Minibinder design against a Thermoplasmatales HIT domain-containing protein

The starting design is an 82-residue minibinder that meets its target with a helix and a strand. The target is a HIT domain-containing protein from unclassified Thermoplasmatales, possibly shown as a single domain.

Target sequence: MDPQCSICNGNADDEFKRVEVWKNMLWRITISTYRMVEGFCYLEPVRHIPSITDLDGEEANEFGAILARTSSALKTVMHAKLVYIYIFGDHIPHLHVHLAPHKDGDIYTNDVIRHDAKMDESVYSRDRIKPLIEELRRAIHE

Starting binder: DEPGFELYVRLPDTGEIVPVDPEQLKKLPKPEAIIINASEEDANPDAFNAAARLIKSAARANGADDIEIFIQIGPDGDPEFF

Computed backbone of the complex, before any changes:
Amino acid sequence: MDPQCSICNGNADDEFKRVEVWKNMLWRITISTYRMVEGFCYLEPVRHIPSITDLDGEEANEFGAILARTSSALKTVMHAKLVYIYIFGDHIPHLHVHLAPHKDGDIYTNDVIRHDAKMDESVYSRDRIKPLIEELRRAIHE
Amino acid sequence: DEPGFELYVRLPDTGEIVPVDPEQLKKLPKPEAIIINASEEDANPDAFNAAARLIKSAARANGADDIEIFIQIGPDGDPEFF
């Protein structure tokens, strides 16, 4: 636990406008409410693990399974052709995995690759976001 | 045997994306990015754990935590990265 880490202290959800869709003792999944990519998600360990090279213990044992489950759920719920998974070595030293579903005709796939992760325009309306979150919760929980 | 995914790196000097195998990845100087292209059949827990081990090994060999990692999961075809 690092009290200055925005992921550990819970401030990241407000900072990045994300809503929790799933959590267990080891891993947490949130969805962005302001990204241009519908269904843009973050997967993070609950424990303060600074980078992929520090991933060990039970979190490492579960990583492959949770990543496969999350990507499969996103593909199904979003009707995506592709799921992009991206790990930065950026300025927040708490491992966070980005998942971006991609459908035919989406024009912002390149922005995911180029770290344009902080798009200012929301793709969700309030009416759309709530059912999407509930659908993802069900799919990931299964 | 080997995971069912394709492996590429982005070279730091040119930005060129080139295919590599796991042994080449371990010997390369720090790449700008590691890129993994996988089909849906290959996007299973064992394959992801294998990919994670490979990424960790490459990052540790270069003493670097700023290597970007991109994974694409979908139907067959060339990776769609920039």
């Amino acid at each position: 636990m690092d009290p200055q880490c925005s992921i550990c202290n819970g401030n990241a959800d407000d900072e990045f406008k994300r809503v929790e869709v799933w959590k267990n003792m080891l891993w947490r999944i949130t969805i962005s409410t302001y990204r241009m990519v519908e269904g843009f998600c973050y997967l993070e360990p609950v424990r303060h693990i600074p980078s992929i090279t520090d991933l060990d213990g039970e979190e490492a044992n579960e990583f492959g399974a949770i990543l496969a489950r999350t990507s499969s759920a996103l593909k199904t719920v979003m009707h995506a052709k592709l799921v992009y998974i991206y790990i930065f070595g950026d300025h927040i030293p708490h491992l966070h995995v980005h998942l971006a579903p991609h459908k035919d005709g989406d024009i912002y796939t390149n922005d995911v690759i180029r770290h344009d992760a902080k798009m200012d325009e929301s793709v969700y309306s309030r009416d759309r976001i709530k059912p999407l979150i509930e659908e993802l919760r069900r799919a990931i929980h299964e | 045997d080997e995971p069912g995914f394709e492996l590429y790196v982005r070279l730091p000097d040119t930005g060129e994306i080139v295919p590599v195998d796991p042994e080449q990845l371990k010997k390369l100087p720090k790449p700008e990015a590691i890129i993994i292209n996988a089909s849906e059949e290959d996007a299973n827990p064992d394959a992801f754990n294998a990919a994670a081990r490979l990424i960790k090994s490459a990052a540790r060999a270069n003493g670097a935590d700023d290597i970007e990692i991109f994974i694409q999961i979908g139907p067959d075809g060339d990776p769609e990265f920039f």

Binder strand 4 pairs with a target strand, I69, I71 and I73 making backbone hydrogen bonds to target I87, I85 and V83, respectively. Binder helix 2 lies across the target's helical patch at F63, G64, L67 and A68 and extends to target I52 and T53. In a binder loop, E40 forms a salt bridge with target K75.

All structures and outcomes here are computed, with each verdict resting on a predicted interface score instead of an experiment. Each candidate is built from and compared with the incumbent, the best design so far. Mutations always refer to the binder.

1. F70P scores below the starting design. In strand 4, phenylalanine contacts target Y86 and I113, while proline reaches only Y86. Binder I69 also loses its hydrogen bonding and packing with target I87. Proline lacks an amide hydrogen and restricts the backbone, so it probably disturbs the strand pairing.

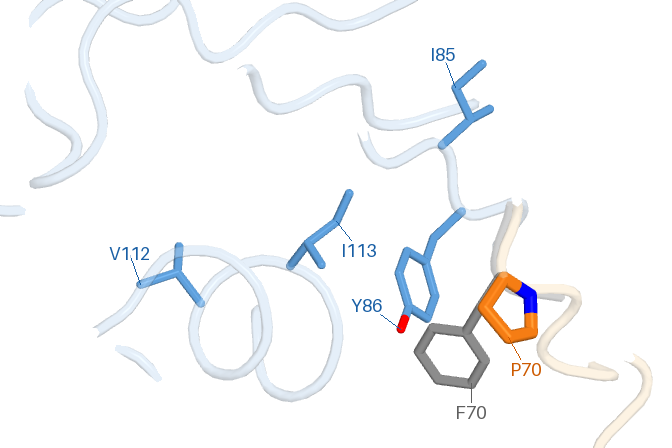
F70P near target I85, Y86 and I113, with the old side chain gray, the new one orange and target residues blue. These views use one predicted model apiece and draw its polar contacts as dashes; the text counts only contacts that most of the models share.

2. F82Y scores about level with the starting design, which remains the incumbent. The binder's terminal phenylalanine rests against target N110, and tyrosine only grazes it. That contact appears to matter little.

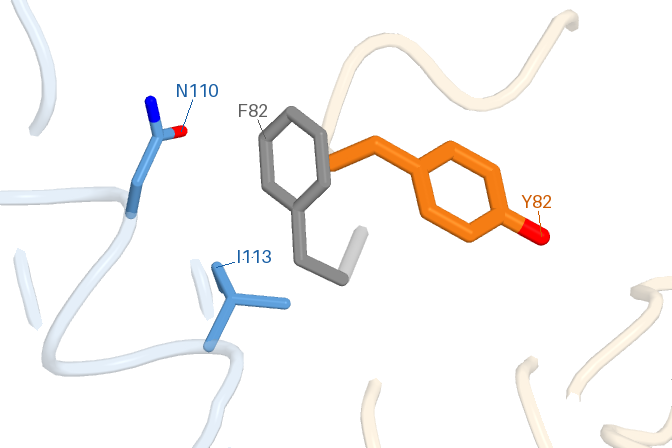
F82Y beside target N110 and I113.

3. F48M/R60K/F70K gives a predicted gain and becomes the incumbent. In helix 2, methionine keeps contact with target G64 and A68 but gives up L67 and I85, and K60 leans on target T53 where arginine hydrogen-bonded to its backbone. In strand 4, K70 retains target Y86 and trades I113 for a hydrogen bond to N110. Lysine may suit this spot by offering both a greasy stem and a polar tip, but no mutation can be credited alone.

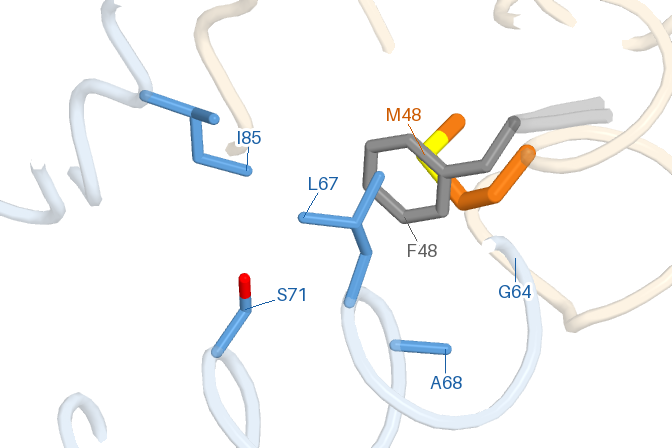
F48M among target G64, L67, A68 and I85.

4. N49T improves the modelled interface and is carried forward. This helix 2 asparagine hydrogen-bonds to the backbone of target G64, whereas threonine merely brushes G64 and A65. The hydrogen bond is evidently dispensable, though the contacts do not explain the gain.

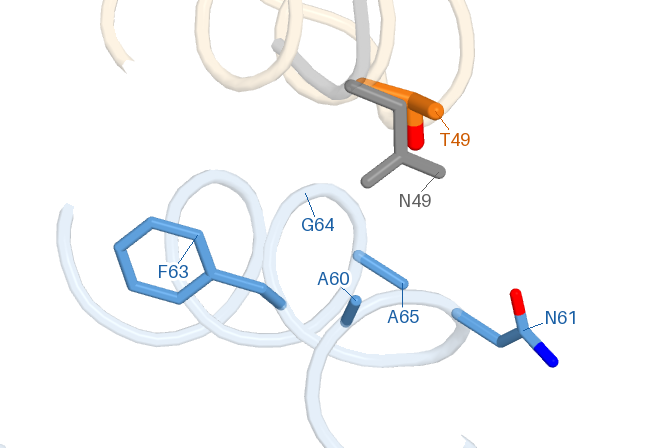
N49T facing target F63, G64 and A65.

5. N44K/I67L is superior by the score, and both mutations are kept. Binder loop position 44 only skims target A68 before and after, and position 67 has no consistent target contact with either side chain. The contacts offer no explanation.

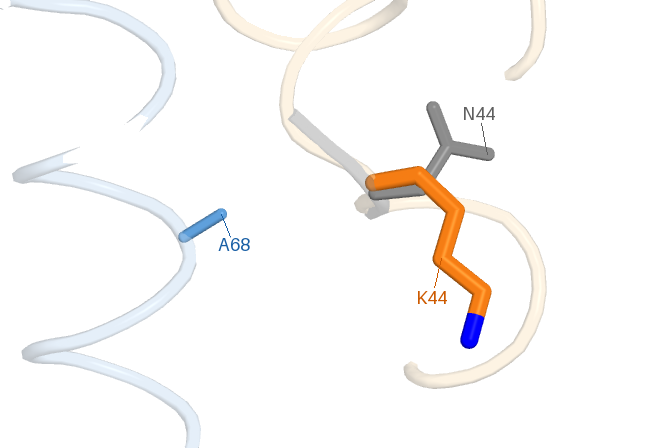
N44K near target A68.

6. P45Q/K70N/G74P brings a large predicted loss. The complex cannot be modelled reliably, so only the old contacts are informative. In the incumbent, binder P45 meets target A65 and A68, K70 now lies along target Y84 and Y86, and G74 sits lightly by target K81 and L82. A shorter side chain at 70 or a rigid proline at the strand's end could each be responsible.

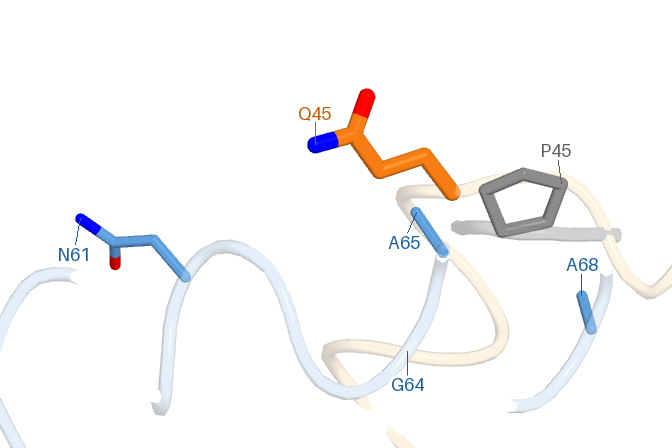
P45Q near target G64, A65 and A68.

7. M48Q/F82Q ranks far lower, with no dependable placement of the binder. Methionine had covered target G64 and A68, and phenylalanine had come to rest on target Y84. A polar amide is plausibly a poor match for the nonpolar patch under binder position 48, although the two mutations are not separated.

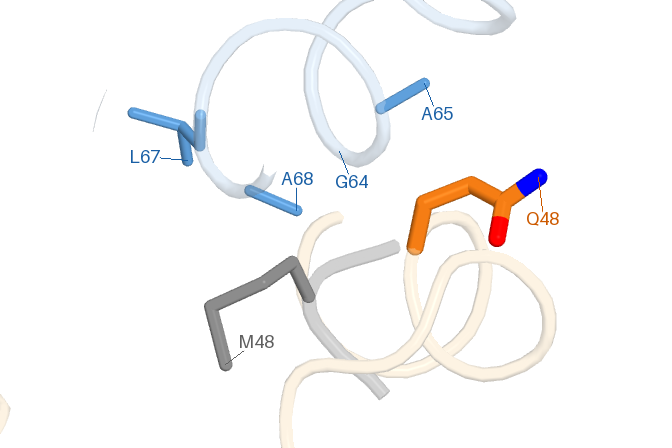
M48Q, laid onto the earlier design's pose, with target G64, L67 and A68.

8. With E40Q/K70A/I71N, the modelled interface deteriorates sharply and the binding mode becomes uncertain. The mutations remove the charge that pairs with target K75, the long side chain over target Y84 and Y86, and the isoleucine against target I85. Asparagine is also a weaker strand former than isoleucine. Any of these could contribute.

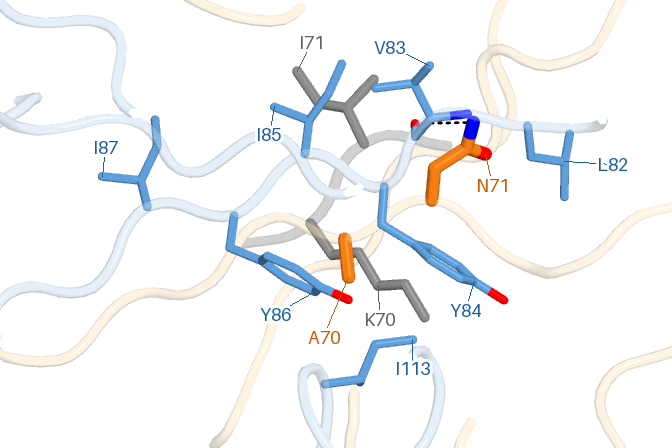
I71N and K70A beside target Y84, I85 and Y86.

9. E68R/E80P/F82Y scores far below the incumbent. Binder E68, in strand 4, contacts target Y86 and forms a salt bridge with target R114. Arginine loses both and lies against target F88. In the binder's tail, P80 drops a faint contact with target Y84, and position 82 moves from Y84 to N110. Since F82Y was neutral earlier, the charge reversal is a likelier cause.

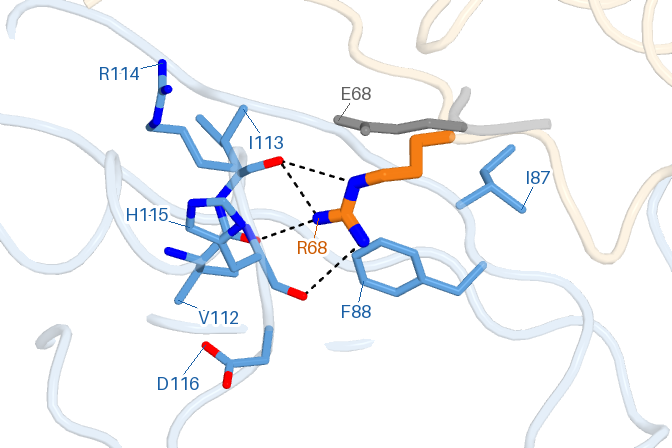
E68R near target F88, I113 and R114.

10. A43G/E68L/Q72V is markedly inferior by the score. Leucine, like arginine, gives up target R114 and Y86 for F88, and binder I55 again loses target I87. In the strand, V72 keeps target Y84 and adds L82, while loop position 43 stays on the fringe of target A68. Losing the acid at 68 is a suspect shared with the previous candidate.

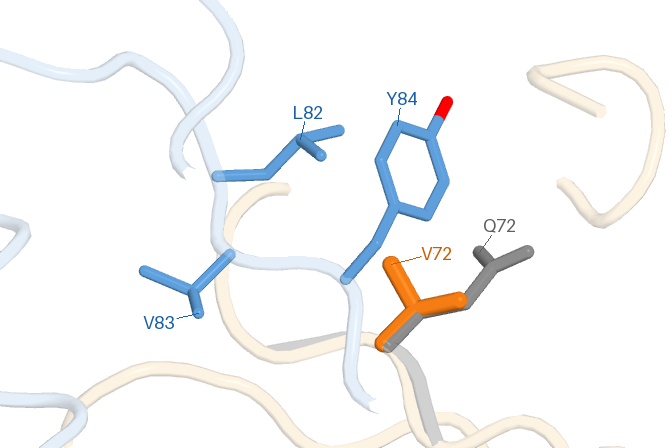
Q72V with target L82, V83 and Y84.

11. D65T/Q72A/E80R produces a large predicted loss, and the binder has no trustworthy position. Binder Q72 had rested on target Y84, which alanine may be too short to cover. The two loop acids had only glancing contacts, D65 with target G89 and D90, and E80 with target Y84. Removing them also shifts the binder's charge, leaving the cause open.

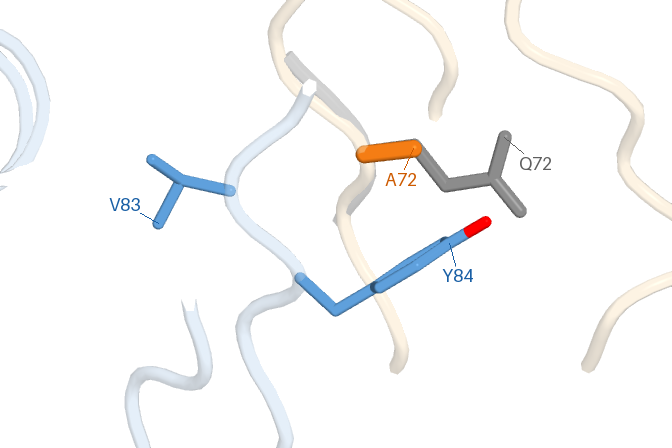
Q72A beside target V83 and Y84.

12. E40D/D65S/I73R ranks much lower and yields no credible complex. Aspartate shortens the side chain that reaches target K75, and serine replaces a peripheral loop acid. Arginine puts a long, charged group on the strand residue paired with target V83, where it may fit poorly among nonpolar neighbors.

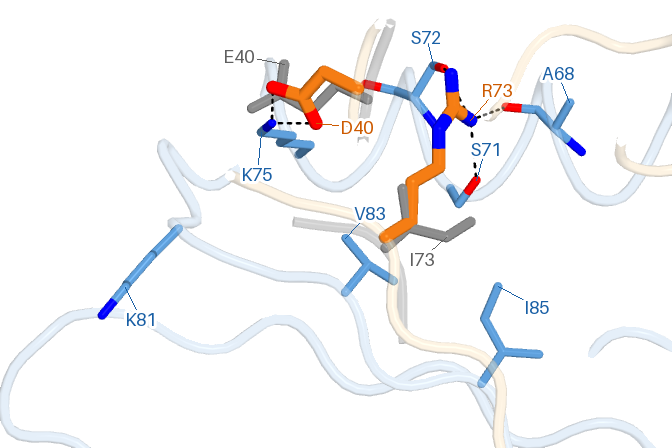
I73R and E40D near target K75, V83 and I85.

13. For M48F/Q72W/F82W, the score falls far below the incumbent's, and the pose is unresolved. Binder position 48 had met target G64 and A68, while 72 and 82 both touched target Y84. The starting design accommodates F48, so crowding by two tryptophans around Y84 is a plausible, unproven explanation.

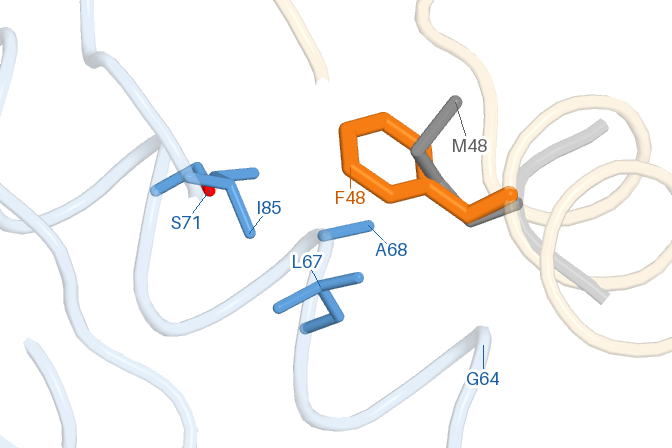
M48F among target G64, L67, A68 and I85.

14. A43R/A52I/P75D causes a steep deterioration of the modelled interface, despite adding contacts. Loop residue R43 spreads from target A68 to S71, S72 and K75, hydrogen-bonding to S71 but bringing like charges together at K75. In helix 2, isoleucine adds target L67 to alanine's contact with F63. Binder D75 gains a salt bridge to target K75 and backbone bonding to target K81, where proline simply packed. However, binder I55 loses target I87 and binder K56 loses target T53, suggesting that added bulk displaces the helix.

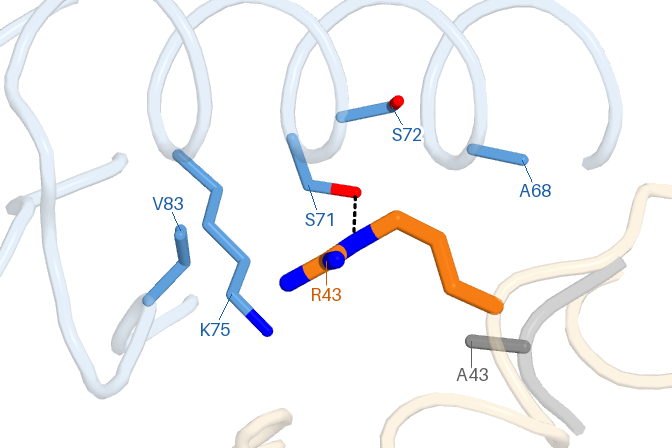
A43R near target A68, S71, S72 and K75.

15. P45A/Q72V/F82V scores above the incumbent and replaces it. Alanine keeps target A65 but releases A68, V72 maintains contact with target Y84, and V82 leaves the interface. Binder E68 gains packing against target R114, and binder F81 against target K81. Valine's preference for strands may help at 72, though this is not isolated. Its presence here suggests that candidate 10 suffered from its other mutations.

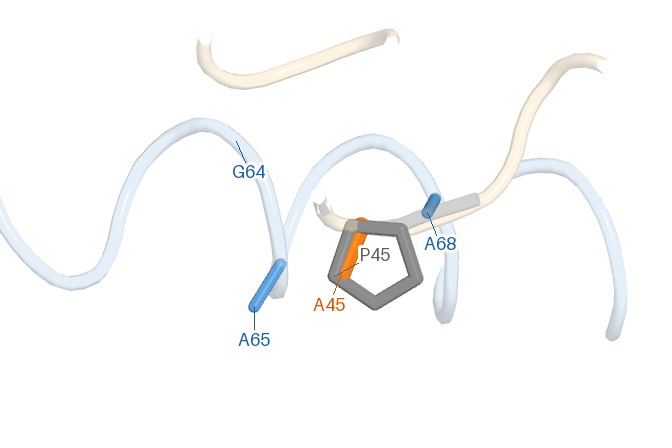
P45A facing target G64, A65 and A68.

16. A52W/K56D/V82Y is far inferior by the score. Tryptophan extends beyond target F63 to L55 and A60, and the previously free position 82 now contacts target I113 and hydrogen-bonds to target Y86. Against this, aspartate forfeits lysine's hydrogen bond to the target L55 backbone and most of its contact with target I52 and T53. Binder E68 also loses packing with target Y86 and R114, perhaps crowded out by the tyrosine.

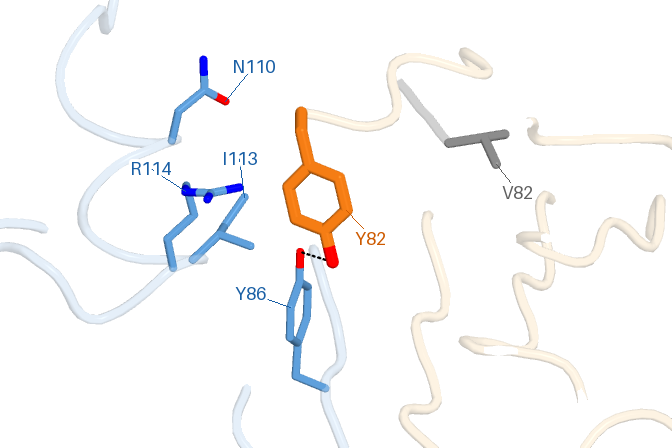
V82Y, with the old binder laid onto the new pose, near target Y86, I113 and R114.

17. K70Q/I73M results in a large predicted loss. Glutamine retains target Y86 but loses Y84. Methionine preserves backbone pairing with target V83 and adds contacts with target S71 and I85. Once more, binder E68 shifts its packing from target Y86 and R114 to F88, and binder F81 leaves target K81. These small rearrangements may matter, but neither mutation can be singled out.

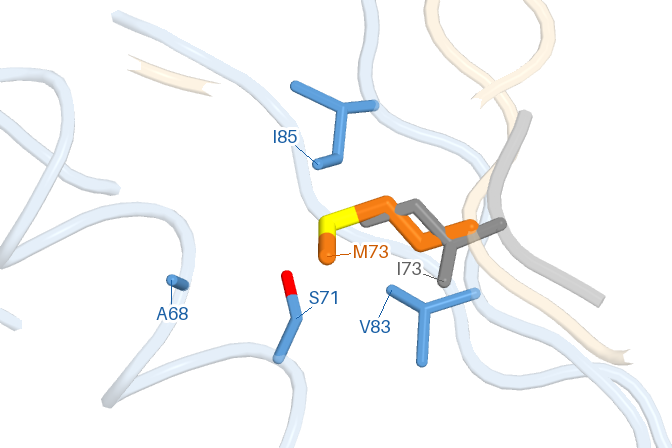
I73M among target S71, V83 and I85.

The best design is candidate 15, which carries N44K/P45A/F48M/N49T/R60K/I67L/F70K/Q72V/F82V. It scores far above the start, and its interface is predicted with confidence.

Final binder: DEPGFELYVRLPDTGEIVPVDPEQLKKLPKPEAIIINASEEDAKADAMTAAARLIKSAAKANGADDLEIKIVIGPDGDPEFV

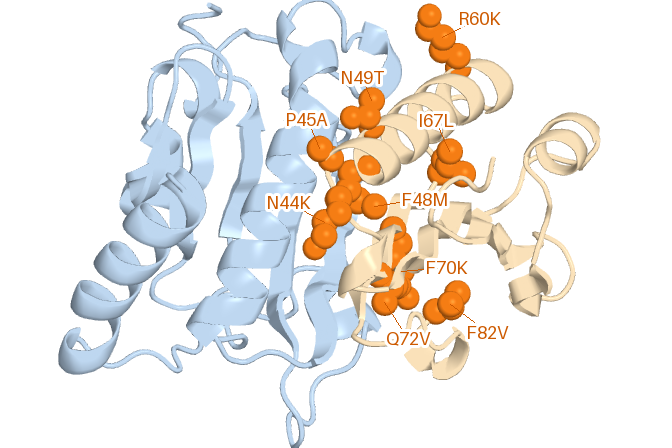
The final complex, with the target pale blue, the binder pale orange and side chains that differ from the start as orange spheres.

The predictions favor an intact binder strand alongside target V83 to I87, with isoleucines at 69, 71 and 73 and no proline at 70. On the strand's other face, they favor binder E68 paired with target R114, K70 spanning target Y84 and Y86, and V72 against Y84. Binder E40 retains its salt bridge to target K75, and P75 and F81 meet target K81.

In the binder helix, the preferred side chains are modest and nonpolar toward target F63 to A68: alanine at 45 and 52, and methionine at 48. Threonine is preferred over asparagine at 49. Binder I55 meets target I87, and lysines at 56 and 60 reach target T53.

The changes to avoid are removal of the acid at 68, polar replacements at 48, 71 or 73, and extra bulk at 52. Each occurs only alongside other mutations, so these cautions are provisional. Additional contacts do not by themselves raise the score, and they repeatedly accompany large predicted losses when existing ones are disturbed.